The target is a bacterial SnoaL-like domain-containing protein: MSLSKNHNIINNNTQIPLPIKLFVDFTNASDSKSFIDLFTEDAYLEDWGRTYLGREGASSWNQTDNIGQNSHFEIKSFKTNNQPDSYVLTVKVSGNGYNGTGDIAFTLKGNQIASMVIS

Our starting nanobody, numbered sequentially along its chain, is: EVQLVESGGGLVQAGGSLRLFCAASGFTVDNYNDSWLRQAPGKRREWVALIDSDGSTIYADSVKDRFTISRDNAKNTVSLQMNSLKPEDTAIYFCARIVRLNVGSPGNIKTYWGQGTQVTVSS

The predicted pose of the binder on its target:
Amino acid sequence: MSLSKNHNIINNNTQIPLPIKLFVDFTNASDSKSFIDLFTEDAYLEDWGRTYLGREGASSWNQTDNIGQNSHFEIKSFKTNNQPDSYVLTVKVSGNGYNGTGDIAFTLKGNQIASMVIS
Amino acid sequence: EVQLVESGGGLVQAGGSLRLFCAASGFTVDNYNDSWLRQAPGKRREWVALIDSDGSTIYADSVKDRFTISRDNAKNTVSLQMNSLKPEDTAIYFCARIVRLNVGSPGNIKTYWGQGTQVTVSS
Repeated sequence: MSLSKNHNIINNNTQIPLPIKLFVDFTNASDSKSFIDLFTEDAYLEDWGRTYLGREGASSWNQTDNIGQNSHFEIKSFKTNNQPDSYVLTVKVSGNGYNGTGDIAFTLKGNQIASMVIS
Repeated sequence: EVQLVESGGGLVQAGGSLRLFCAASGFTVDNYNDSWLRQAPGKRREWVALIDSDGSTIYADSVKDRFTISRDNAKNTVSLQMNSLKPEDTAIYFCARIVRLNVGSPGNIKTYWGQGTQVTVSS
């Protein structure tokens, strides 16, 4: 599983919640089926203003911008967002699509992702 | 205090029409998306329609060409016109507003929910 040595998680007693950790792991393993199951049926996704709704939206985004672009994530930092169950993950992305460092904002509902916003 | 209140639900025969309304109050942020979702008995809540801040719309495939989401900024309402209703459209319908809380922070949103209004389509 993920090595904590190479991931400088910012302070604050906050561990990366399992759905967010699996978001990274399933992307890196190219496991689209498991990736889609991380999202609630009513999830809200946004990527640079493009909106994707529900698991159908997550599947579309995954195909066009994520696993379908052979994306690989390296976690750079992680923090809470001063709202319940709200977090920001900073990743370095490599692959056939986007390459660079960026922030992904998540909200969770139980063990699933309720929203994902990349801006 | 922010609030979303749905109205317009009821009992309607298959093939009929119904218009839902969502009145928003107390919001001070003007960059938001409005939407309708529904939850049928024994099923998970699903997206029906969304209208973004610039007026662009998205519809679930199951309602496309039958339902129309619209917004009246002067009345601070969002509505859902539902035509050609089918028994499978029977559900509690919720409006939701997705508000961008901080333009200086990446991806910071909050979703506000109404309490829902029942739509029942009889065969």

All structures and effects on binding here are computed estimates, untested by experiment.

## Round 1: N33D+I58W

We begin with N33D+I58W. The binder's N33, in CDR1, hydrogen-bonds to target Y44, while its I58, in CDR2, rests against target T51 and L53. Predicted binding is greatly diminished. No reliable pose emerges, and we cannot separate the cost of the new charge from that of the added bulk.

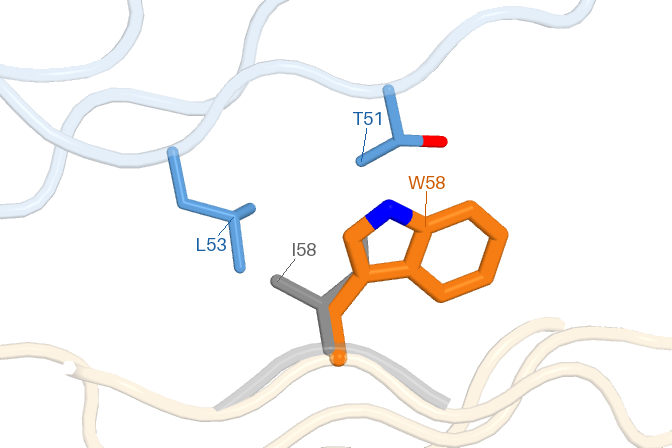
I58W laid onto the earlier pose, with the old side chain gray, the new one orange, and target T51 and L53 blue. Only one of the repeated predictions is pictured each time, with dashes for its possible hydrogen bonds; only those that persist from model to model count as bonds in the text.

## Round 2: I98F

I98F puts a ring in CDR3, where isoleucine leans on target Y44. Binding is expected to fall sharply. The model finds no convincing complex, perhaps because the ring has too little room.

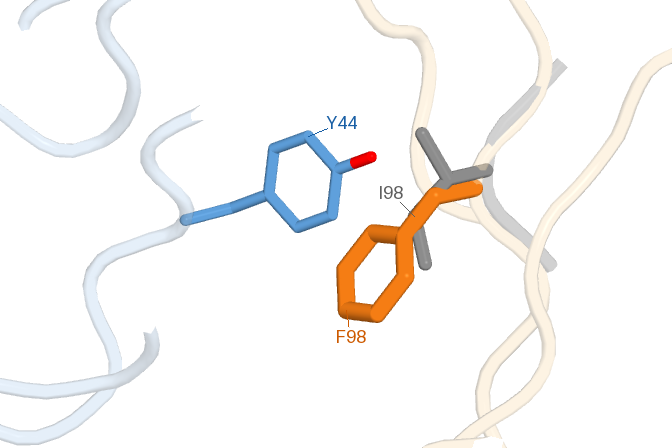
I98F beside target Y44.

## Round 3: N108I

N108I replaces a CDR3 asparagine that hydrogen-bonds to target N81. It is predicted to make a better binder, and becomes our working design. The isoleucine only grazes target N81, Q83, S86, V88 and A105, while binder S105 gains a hydrogen bond to target K79. The benefit may lie in how the loop settles.

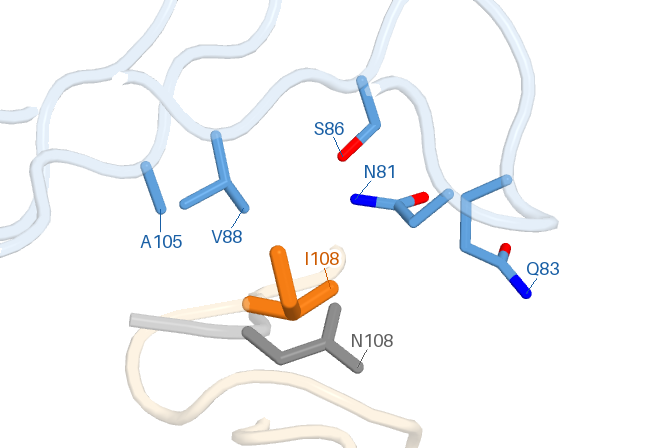
N108I among target N81, Q83, S86, V88 and A105.

## Round 4: I98L

Here we examine I98L, reshaping the side chain against target Y44. Modeled binding is diminished. Leucine still meets Y44, and binder P106 and I108 gain packing, but binder S105 loses its bond to target K79. Isoleucine's branching close to the backbone may support the loop better.

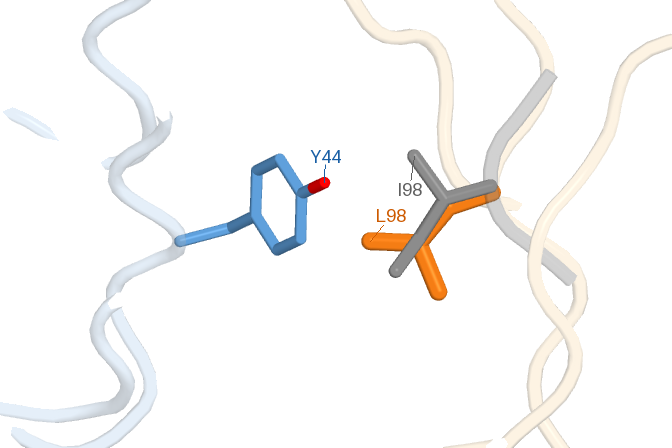
I98L next to target Y44.

## Round 5: I98F+L101T

I98F+L101T changes two CDR3 residues that lie against target Y44 and Q83, respectively. Binding is expected to drop far below the working design's. There is no trustworthy pose. Phenylalanine alone had the same effect, so we learn only that L101T does not rescue it.

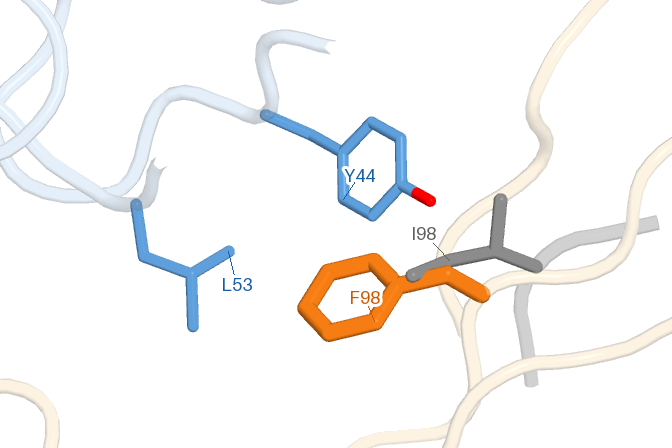
I98F with target Y44 and L53.

## Round 6: V103P

V103P alters a CDR3 valine with no lasting target contact. It is predicted to leave binding about unchanged. Proline makes no lasting contact either. Binder I108 settles against target N81 while binder S105 loses its bond to target K79, possibly an even trade. We keep valine.

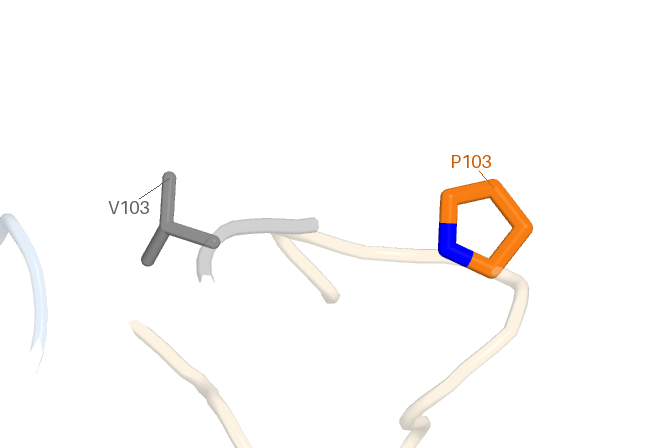
V103P, with the old binder laid onto the new pose and no target residue close enough to draw.

## Round 7: V103S

Now we examine V103S, at that same noncontacting valine. Predicted binding is enhanced, and we carry the mutation forward. Serine has no steady partner, but binder S105 switches its hydrogen bond from target K79 to the backbone of target S119, and binder P106 gains packing against target V88 and D103. A small polar residue may let the loop seat itself better.

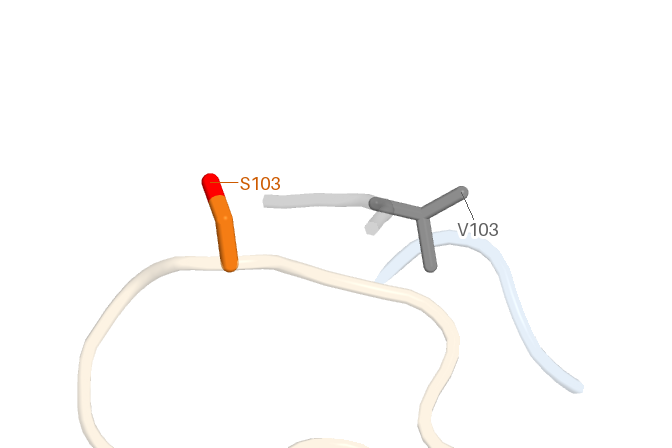
V103S, with the old binder laid onto the new pose and no target residue within drawing range.

## Round 8: D30S+T111R

D30S+T111R changes one residue in CDR1 and one in CDR3, neither in steady contact with the target. Binding is expected to increase, and both join the working design. S30 remains unengaged, but R111 hydrogen-bonds to the backbone of target D42 and A114, and binder L37 now meets D42. Arginine's long reach and hydrogen-bond donors offer a plausible reason, though neither mutation is tested alone.

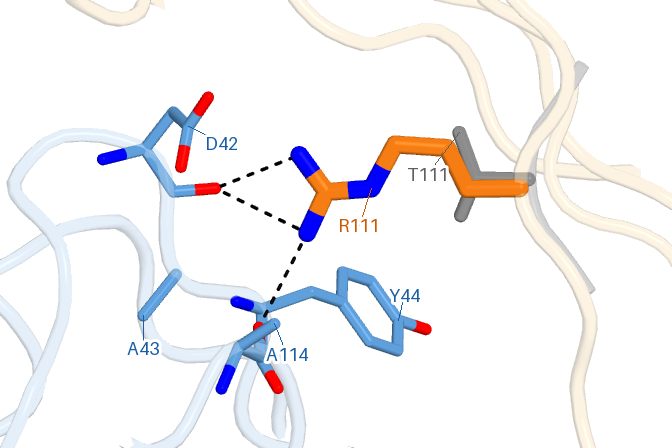
T111R with target D42, A43, Y44 and A114.

## Round 9: P106Y

P106Y replaces the CDR3 proline nestled against target V88, D103 and A105. Against the working design, it is predicted to make a poorer binder. Tyrosine lies against target K79 and V88, while binder L37, L50 and L101 each lose a contact. The larger ring may nudge the wider interface out of place.

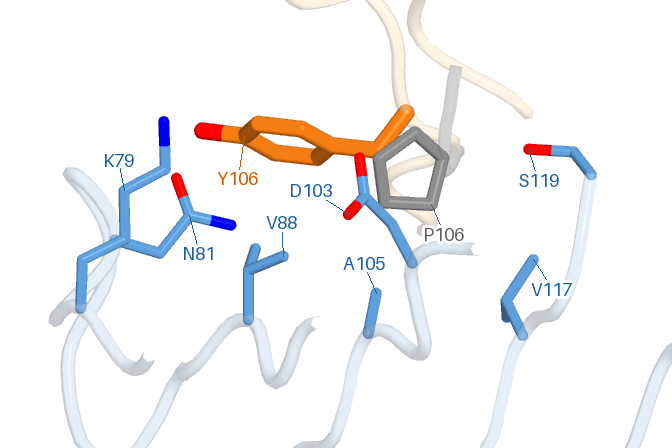
P106Y near target K79, V88, D103 and A105.

## Round 10: I108P

Next we examine I108P, where isoleucine brushes the target patch around N81 and V88. Computed binding is diminished. The new proline presses on N81, and binder R111 gains a salt bridge to target D42, while binder P106 shifts from V88 toward target I104 and V117. Proline's constrained backbone may distort the loop enough to outweigh the new contacts.

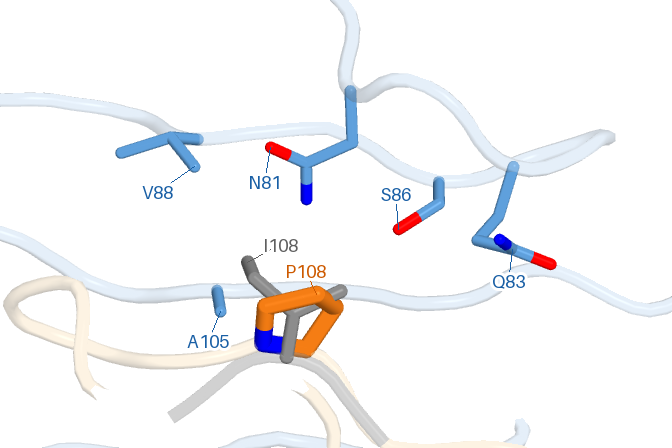
I108P among target N81, Q83, S86, V88 and A105.

## Round 11: I58F+L101N

With I58F+L101N, we change the isoleucine on target T51 and L53 and the leucine on target Q83. Binding is expected to decrease steeply. The nanobody adopts a different pose, with F58 against target I16, L18 and K21, and N101 without a stable partner. Either mutation could have unsettled the original fit.

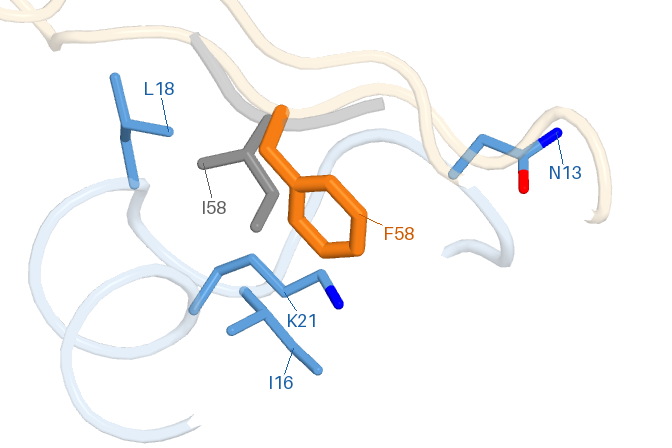
I58F near target N13, I16, L18 and K21, with the old binder laid onto the new pose.

## Round 12: I98Y+K110R

I98Y+K110R changes the isoleucine against target Y44 and a CDR3 lysine that skims target Q83. The pair is predicted to make a far poorer binder. No dependable pose results. Crowding by a ring at 98 would fit what we saw with phenylalanine, although tyrosine is not tested alone.

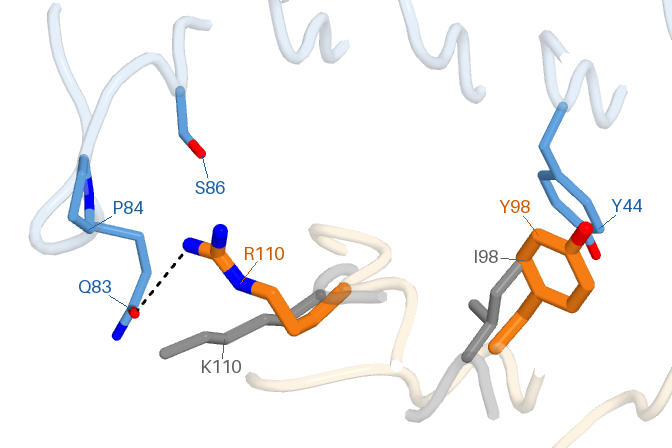
I98Y+K110R with target Y44, Q83, P84 and S86.

## Round 13: G107T

Here we examine G107T, at a CDR3 glycine whose backbone hydrogen-bonds to target S119. Predicted binding is essentially unaffected, so glycine stays. Threonine keeps that bond and adds a side-chain bond to S119, which may merely replace one to water.

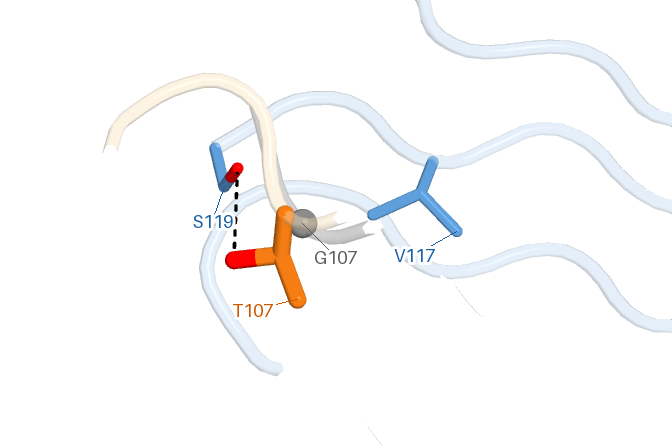
G107T beside target V117 and S119.

## Round 14: P106F+K110R

P106F+K110R replaces the proline on target V88, D103 and A105, and the lysine grazing target Q83. Binding is expected to decrease relative to the working design. R110 still only grazes Q83, F106 rests on target K79 and V88, and binder L37 loses target D42. The resemblance to P106Y suggests the ring is responsible.

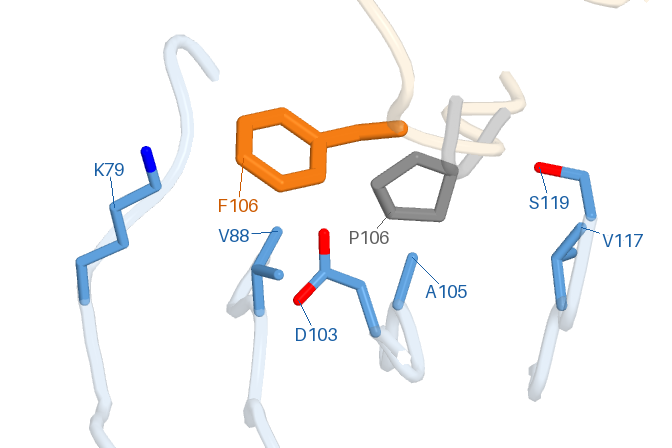
P106F near target K79, V88, D103 and A105.

## Round 15: D52T+P106L

D52T+P106L alters a CDR2 aspartate lightly touching target T51, along with that same closely packed proline. We get a poorer binder by prediction. T52 has no steady contact, and L106 only brushes target K79, D103, A105 and S119. Losing proline's compact fit is a likely cause, though D52T may contribute.

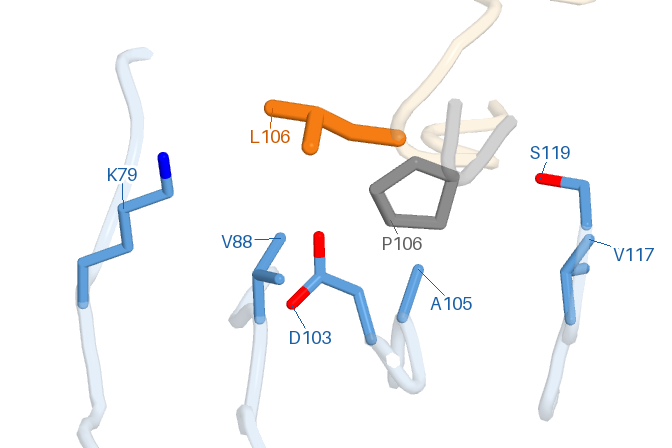
P106L near target K79, D103, A105 and S119.

## Round 16: I109E+R111I

Now we examine I109E+R111I. Binder I109 sits against target Y44, S115 and V117, and binder R111 bonds to the backbone of target D42 and A114. Modeled binding is severely diminished, and no credible pose remains. Glutamate brings charge to a largely nonpolar patch, and isoleucine's side chain cannot hydrogen-bond, so either could be costly.

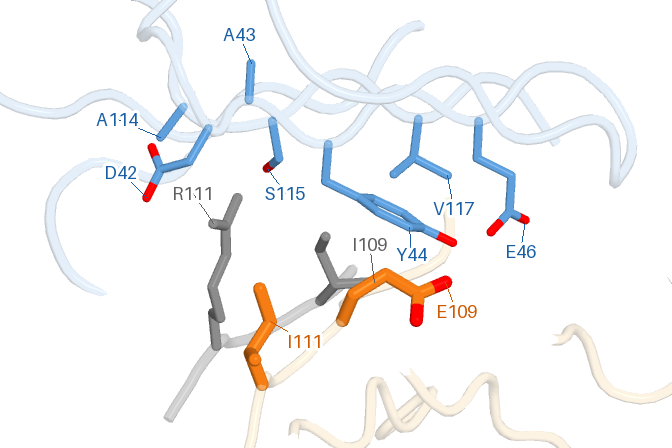
I109E+R111I with target D42, Y44, A114, S115 and V117.

## The resulting design

The best predicted binder carries D30S+V103S+N108I+T111R and ranks far above the start: EVQLVESGGGLVQAGGSLRLFCAASGFTVSNYNDSWLRQAPGKRREWVALIDSDGSTIYADSVKDRFTISRDNAKNTVSLQMNSLKPEDTAIYFCARIVRLNSGSPGIIKRYWGQGTQVTVSS

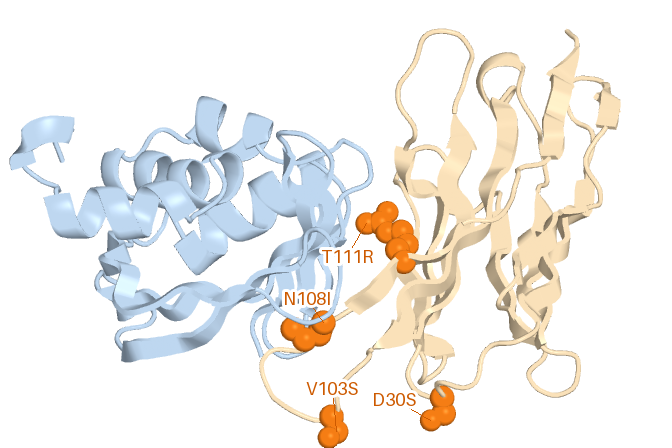
The whole final complex, with the target pale blue, the binder pale orange, and side chains that differ from the start as orange spheres.

## What this target wants

So what do the predictions favor? They favor aliphatic side chains around target Y44 and L53, supplied by binder L50, I58, I98 and I109, alongside framework W47. Polar contacts complete that patch: binder N33 hydrogen-bonds to target Y44, binder R45 and R100 form salt bridges with target D42 and E46, and binder R111, introduced together with S30, reaches the target backbone.

Within CDR3, they favor serine at 103, a compact proline at 106 and isoleucine at 108, with S105 and the backbone of 107 bonding to target S119. Positions 103 and 108 make little direct contact, which suggests that the loop's shape matters too.

The predictions argue against rings or even leucine at binder position 98, larger residues at 106, and proline at 108. Aromatics at 58, acids at 33 or 109, and polar residues at 101 also call for caution, though we have seen those only in paired mutations.